# Fitting a helical minibinder to an archaeal hydrolase

The target, an archaeal hydrolase or one domain of it, presents a long helical surface where hydrophobic side chains alternate with charged ones. A binder must cover the greasy patches without stranding a charge. Here the binder has 75 residues, forming two helices and a tail loop.

Target sequence: MSETEKDELIDAQKQVIGILFEVIKRLQANSDLDEEYFEIVTNKENNETRLNEILNERKENAKIVGRLLEQLEV

Starting binder: MSIIERFVELLSDVIELAKAIFEKAVGLQEFTQKLRRSSRSRRDIRDAIDELRAALEKLEALVVKLQQVLPEEEA

Predicted structure:
Amino acid sequence: MSETEKDELIDAQKQVIGILFEVIKRLQANSDLDEEYFEIVTNKENNETRLNEILNERKENAKIVGRLLEQLEV
Amino acid sequence: MSIIERFVELLSDVIELAKAIFEKAVGLQEFTQKLRRSSRSRRDIRDAIDELRAALEKLEALVVKLQQVLPEEEA
Repeated sequence: MSETEKDELIDAQKQVIGILFEVIKRLQANSDLDEEYFEIVTNKENNETRLNEILNERKENAKIVGRLLEQLEV
Repeated sequence: MSIIERFVELLSDVIELAKAIFEKAVGLQEFTQKLRRSSRSRRDIRDAIDELRAALEKLEALVVKLQQVLPEEEA
């Protein structure tokens, strides 16, 4: 493997690590949203607006994560 | 085994773990909506939330280790 090919491989690995951190960040955000959703429902809080916001934010984060993971597959 | 070869093996395992965690997170979305229909599922949903959070902590620790062993000349 040439020096240029090794440099390109290292750069690709750095990009993958950055993508993995973004995936983790988005899934951690969804975990926090799951905690809030659980607390609202189990404490019988009447906050339908917030519950809907949580579901929408979870969807957006999952969409972003799916796109990021597709970048890792090829 | 060289550092680069070990790194590639770990990276592959970490990517597969991230995919598995993502699939569980997607399935959990459906689970949490069921919370409103039945109190019977609360323990199972609580456990799934806790399991996913623990898996994310492990994944993050692995990615940090990968970052620490990445051969770096420039940053």

All structures, and the binding effects judged from them, are computed rather than measured. Each variant is built on the best design so far, called the reference, and its substitutions are kept only if it ranks higher. Substituted residues always belong to the binder.

## The two helices and the tail loop

Problem: How does a variant with Leu28 to Glu in helix 1 and Gln67 to Leu in helix 2 compare with the start?

Solution: It underperforms in silico. Leu67 keeps target Phe21 and adds Ile17, but Glu28 loses leucine's faint contact with target Asp34 and Arg58. Binder Thr32 also loses its hydrogen bond to Arg58. An acid near Asp34 may be unwelcome.

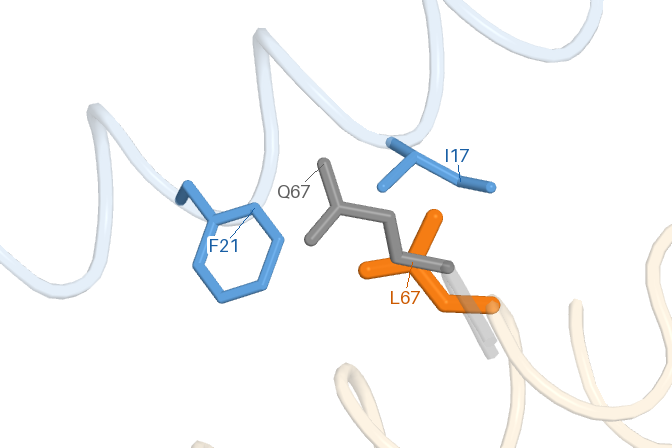
Gln67 to Leu beside target Ile17 and Phe21, with the old side chain gray, the new one orange and target residues blue. These views use one predicted model apiece and draw its polar contacts as dashes; the discussion ignores those that don't recur across predictions.

Problem: What follows from Leu35 to Trp in helix 1 and Arg42 to Tyr in helix 2?

Solution: The variant ranks far lower. Trp35 retains target Phe38 and Val41 but loses Thr42, while Tyr42 keeps Thr42 and adds Phe38. Two bulky rings may crowd this patch.

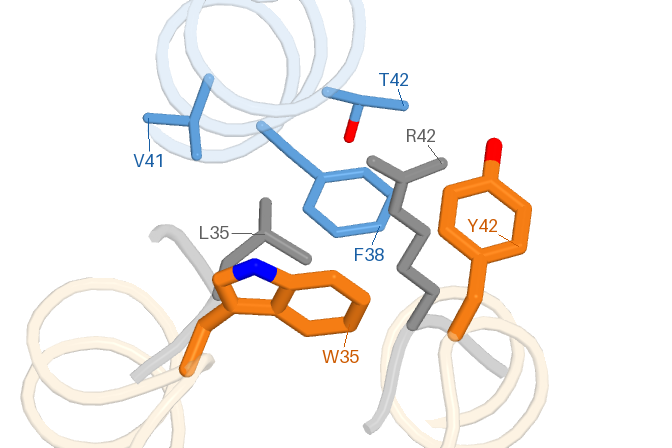
Leu35 to Trp and Arg42 to Tyr with target Phe38, Val41 and Thr42.

Problem: What about Phe22 to Tyr and Leu28 to Tyr, both in helix 1?

Solution: This pair ranks lower. Tyr22 covers target Ala62, Val65, Gly66 and Leu69, as phenylalanine does, and Tyr28 only grazes Arg58. Hydrogen bonds from binder Thr32 to Arg58 and from binder Arg53 to the target Ser31 backbone disappear, suggesting a shifted fit.

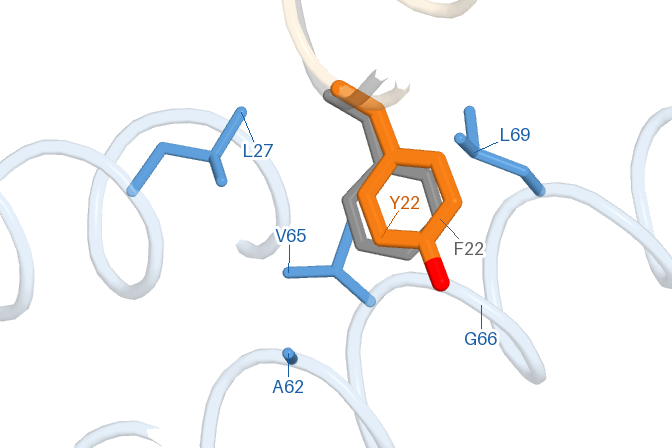
Phe22 to Tyr with target Leu27, Ala62, Val65, Gly66 and Leu69.

Problem: How do Arg36 to Met in helix 1 and Leu70 to Ala in the loop fare?

Solution: They underperform by a wide margin in silico. Met36 still lies against target Tyr37 and Val41 but cannot form arginine's salt bridge with Glu48. Leu70 covers target Gln13, Lys14 and Ile17, whereas alanine merely brushes Ile17. Either loss could matter.

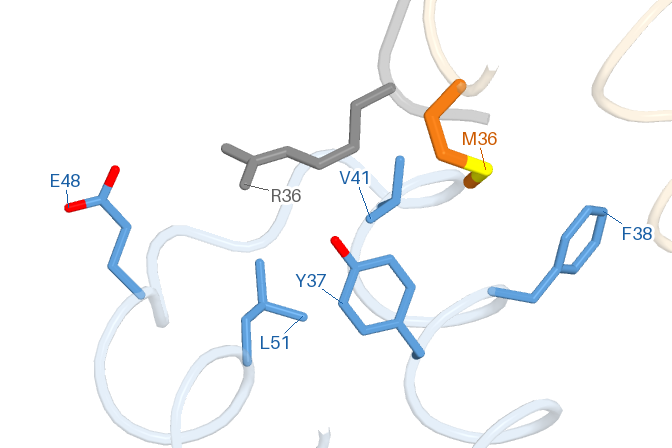
Arg36 to Met with target Tyr37, Phe38, Val41, Glu48 and Leu51.

Problem: What happens with Ile21 to Phe in helix 1 and Leu70 to Lys in the loop?

Solution: The ranking falls sharply, and the complex cannot be modelled with confidence. Lysine would bring a positive charge toward target Lys14, and phenylalanine adds bulk where isoleucine skims target Leu27. Both explanations are conjecture.

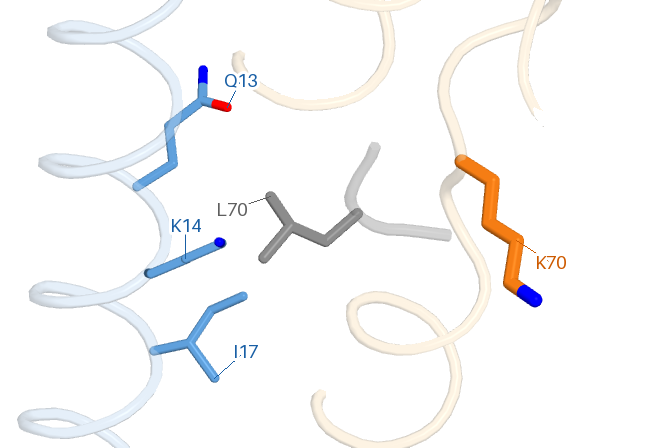
Leu70 to Lys, laid onto the reference pose, with target Gln13, Lys14 and Ile17.

## The Phe38 patch and the neighboring helix faces

Problem: Where does Leu35 to Phe in helix 1, with Arg53 to Ile in helix 2, rank?

Solution: It ranks far lower. Phe35 holds target Phe38 and Val41 but loses Thr42. Ile53 gives up arginine's hydrogen bonds to target Ser31 and salt bridge with Asp32. A branched hydrophobe may suit that polar spot poorly.

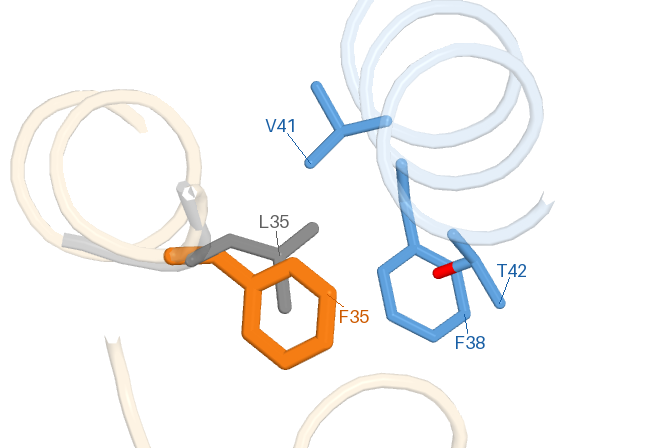
Leu35 to Phe with target Phe38, Val41 and Thr42.

Problem: What comes of Gln33 to Tyr in helix 1 and Ile49 to His in helix 2?

Solution: The variant underperforms in silico. Tyr33 keeps target Leu55, and His49 keeps target Asp34 and Phe38 while adding hydrogen bonds to Ser31. However, binder Arg53 loses its bond to the Ser31 backbone, and binder Thr32 its bond to target Arg58. The new bonds may simply displace old ones.

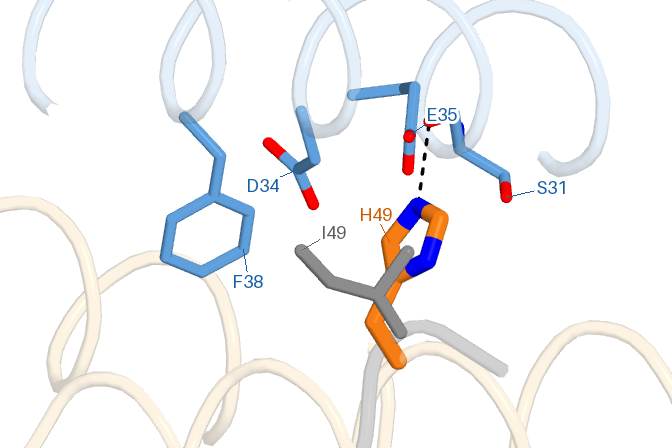
Ile49 to His with target Ser31, Asp34, Glu35 and Phe38.

Problem: How do Leu28 to Ile in helix 1 and Arg42 to Ser in helix 2 compare?

Solution: They rank well below the reference. Ile28 stays marginal, near target Asp34. Ser42 touches target Phe38 instead of Thr42, and binder Ile49 loses Phe38, so the packing around that ring may be disturbed.

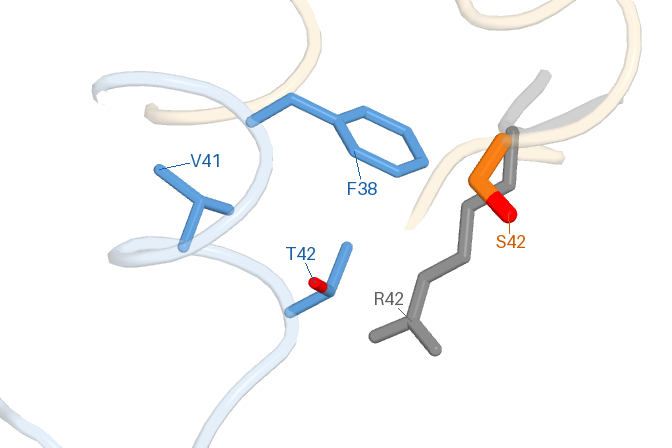
Arg42 to Ser with target Phe38, Val41 and Thr42.

Problem: What results from Lys19 to Ser in helix 1 and Leu59 to Glu in helix 2?

Solution: The variant ranks far lower, with no trustworthy placement on the target. In the reference, Lys19 rests against target Leu69 and Leu59 against Ile24. Burying a carboxylate beside Ile24 is a plausible cost, though serine also lacks lysine's reach.

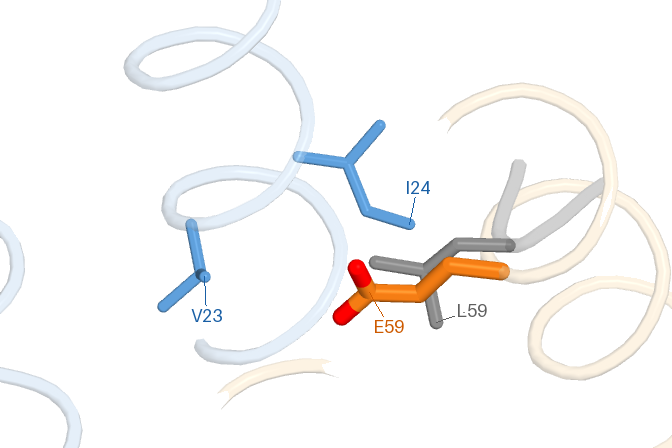
Leu59 to Glu with target Val23 and Ile24.

Problem: How do Thr32 to Leu and Leu35 to Gln, both in helix 1, fare?

Solution: The ranking is essentially unchanged. Leu32 trades threonine's hydrogen bond to target Arg58 for packing against Arg58 and Leu55, and adds a backbone hydrogen bond to Tyr37. Gln35 lets go of target Phe38, Val41 and Thr42. Gain and loss may cancel.

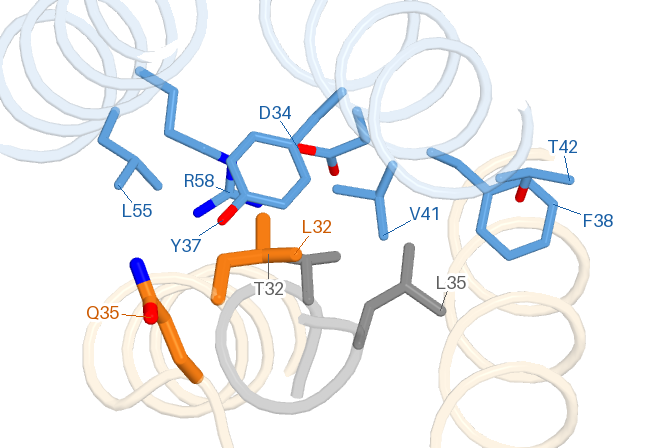
Thr32 to Leu and Leu35 to Gln with target Asp34, Tyr37, Phe38, Val41, Thr42, Leu55 and Arg58.

Problem: What about Gln33 to Lys in helix 1 and Ile45 to Thr in helix 2?

Solution: This variant roughly ties the reference. Lys33 loses target Leu55, while the smaller Thr45 still reaches target Phe38. Neither original side chain appears essential.

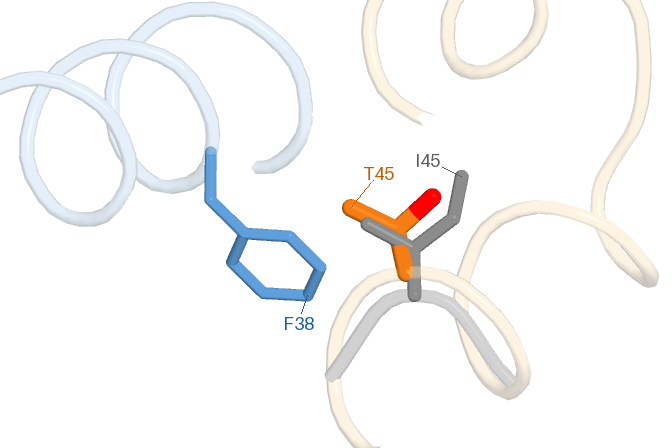
Ile45 to Thr beside target Phe38.

## Along the first helix

Problem: What do Val14 to Ile and Phe22 to His do together?

Solution: They outperform the reference in silico and are carried forward. Isoleucine's extra carbon turns a glancing contact with target Leu20 into steady packing, and His22 covers the same target residues as phenylalanine. Binder Ile4 and Ile21 settle against target Leu9 and Leu27, while the hydrogen bond to target Arg58 passes from binder Thr32 to the Ala25 backbone. The fit seems closer, but neither substitution can be credited alone.

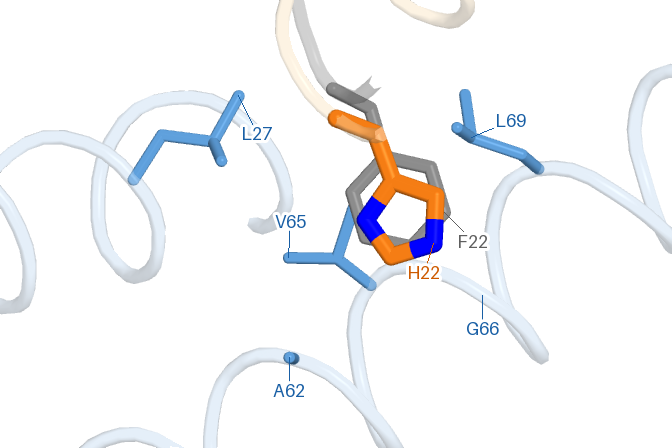
Phe22 to His with target Leu27, Ala62, Val65, Gly66 and Leu69.

Problem: How does the variant with Ala25 to Asp and Thr32 to Leu perform?

Solution: It ranks higher and becomes the reference. Asp25 keeps the backbone hydrogen bond to target Arg58 and adds a salt bridge with it, a hydrogen bond to Asn30 and contact with Leu27. These partners may offset the nearby negative charge of target Asp34. Leu32 lies against target Tyr37, as threonine does, and adds a backbone hydrogen bond to it and packing against Arg58. Either substitution or both may drive the gain.

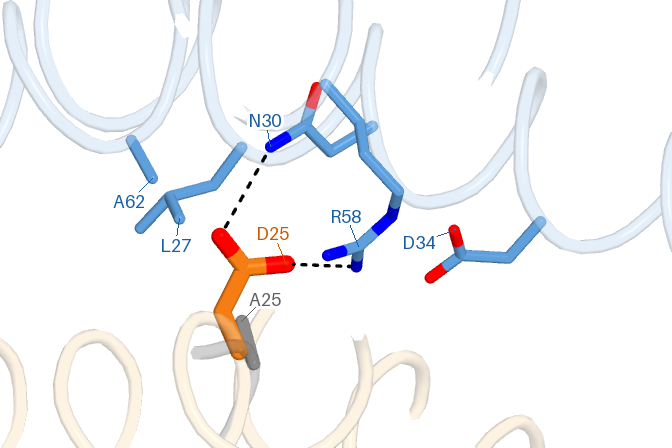
Ala25 to Asp with target Leu27, Asn30, Asp34, Arg58 and Ala62.

## The second helix and the chain ends

Problem: What follows from Arg42 to Thr and Ile45 to Trp in helix 2?

Solution: The pair underperforms in silico. Both positions keep target Phe38, and Thr42 still meets the target's own Thr42. Binder Arg53 loses a salt bridge with target Glu35, but the contacts do not clearly explain the drop.

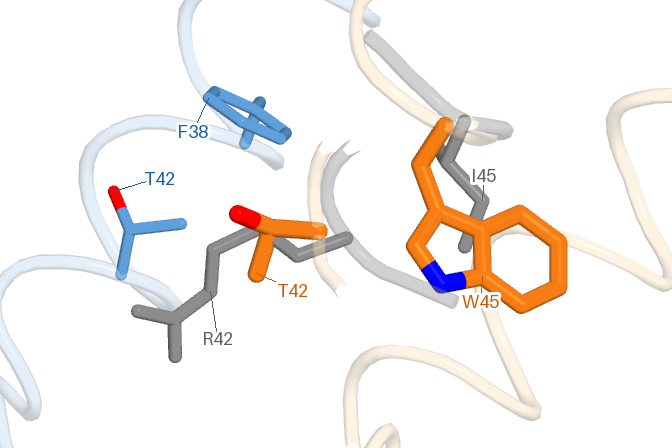
Arg42 to Thr and Ile45 to Trp with target Phe38 and Thr42.

Problem: Where do Ile45 to Thr and Arg53 to Ala, both in helix 2, rank?

Solution: They rank about level with the reference. Thr45 keeps target Phe38, while Ala53 forfeits the hydrogen bond to target Ser31 and the salt bridge with Glu35. Those bonds seem dispensable here, so their loss alone may not explain the earlier Ile53 result.

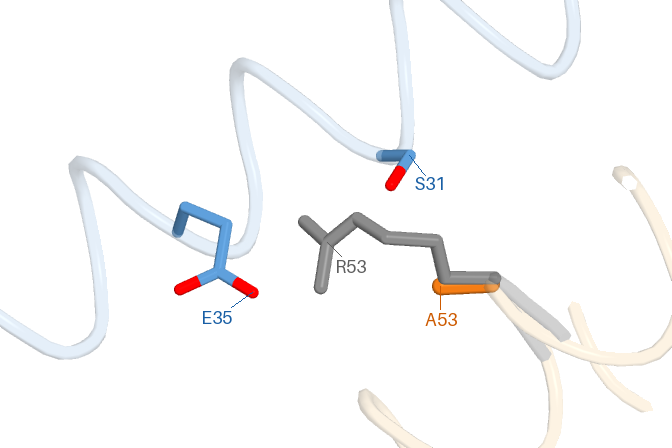
Arg53 to Ala with target Ser31 and Glu35.

Problem: What happens when Ile45 to Thr accompanies Glu73 to Gln in the loop?

Solution: The ranking hardly moves. Thr45 again holds target Phe38. Glu73 has no steady partner, and glutamine only grazes target Lys14, so this charge appears to matter little.

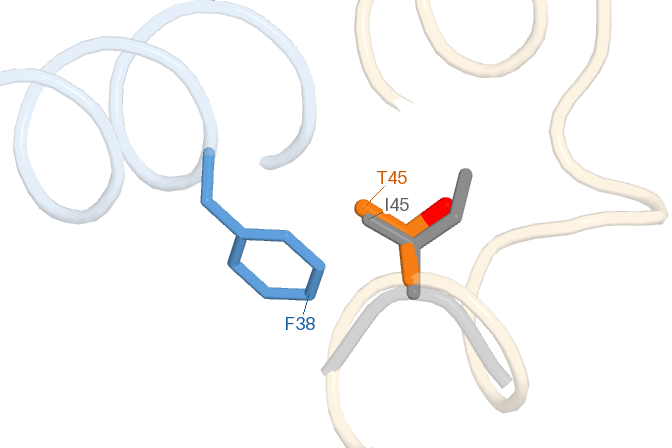
Ile45 to Thr against target Phe38.

Problem: How do Leu35 to Phe in helix 1 and Leu56 to Thr in helix 2 fare?

Solution: They perform much like the reference in silico. Phe35 keeps target Phe38 and Val41 but loses Tyr37; Thr56 keeps target Leu27 but loses Ile24 and Gln28. New contacts, such as binder Ala18 with target Leu69, may compensate. Phe35 evidently need not be costly.

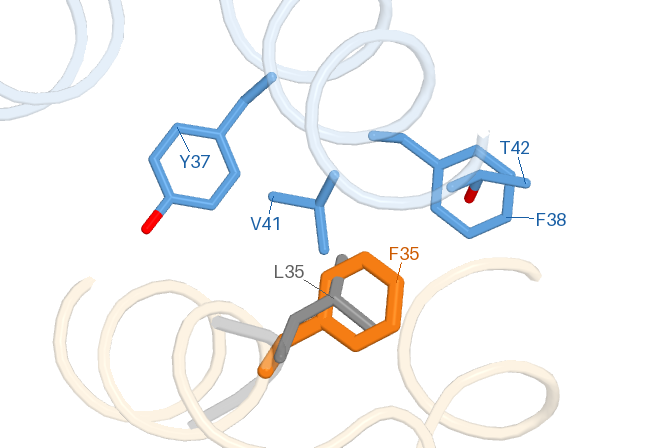
Leu35 to Phe with target Tyr37, Phe38, Val41 and Thr42.

Problem: What comes of Ile4 to Val in helix 1 and Val64 to Ile in helix 2?

Solution: There is no clear change in rank. The shorter Val4 loosens contact with target Leu9, and Ile64 meets target Phe21 as valine does. Both positions seem tolerant of a one-carbon difference.

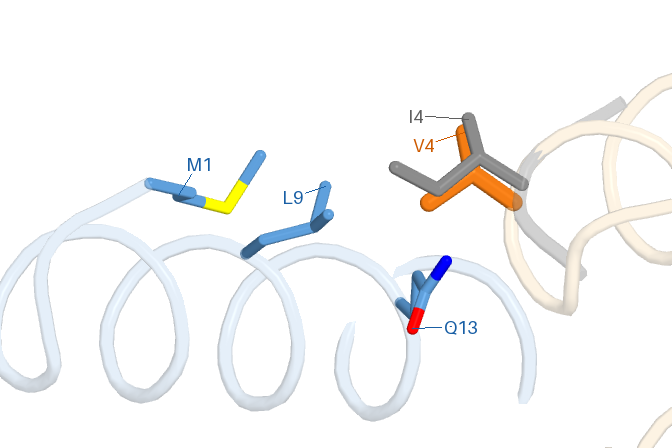
Ile4 to Val with target Met1, Leu9 and Gln13.

## The whole interface

The best design carries Val14 to Ile, Phe22 to His, Ala25 to Asp and Thr32 to Leu. It ranks far higher than the start, with a confidently predicted interface.

Final binder: MSIIERFVELLSDIIELAKAIHEKDVGLQEFLQKLRRSSRSRRDIRDAIDELRAALEKLEALVVKLQQVLPEEEA

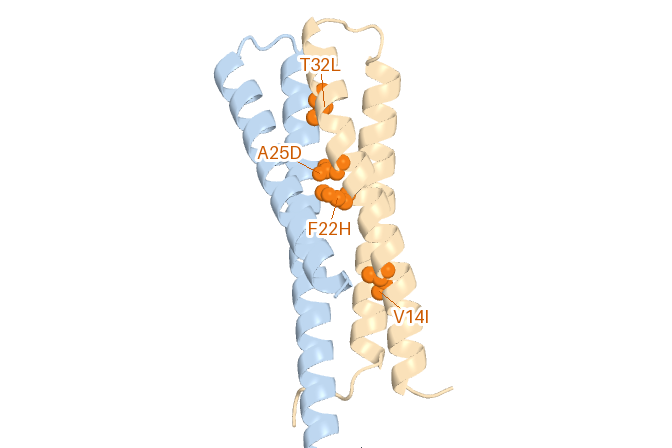
The final complex, with the target pale blue, the binder pale orange and side chains that differ from the start as orange spheres.

The predictions favor aliphatic cover along the target's hydrophobic stripe: binder Ile14 on Leu20, Leu59 and Val63 on Ile24, and Leu70 on Ile17. They favor a compact ring at binder position 22 over target Val65 and Gly66, and Asp25 and Leu32 around target Arg58, the acid pairing with its charge and the leucine lying against its side chain. Binder Arg36, opposite target Glu48, and Arg42, beside target Phe38 and Thr42, look worth keeping. Binder positions 4, 45, 64 and 73 accept modest changes.

The predictions disfavor charge at binder positions 59 and 70, alanine at 70, replacement of Leu28 or Arg42, and tryptophan beside target Phe38. Because every substitution comes with a partner, these preferences remain inferences.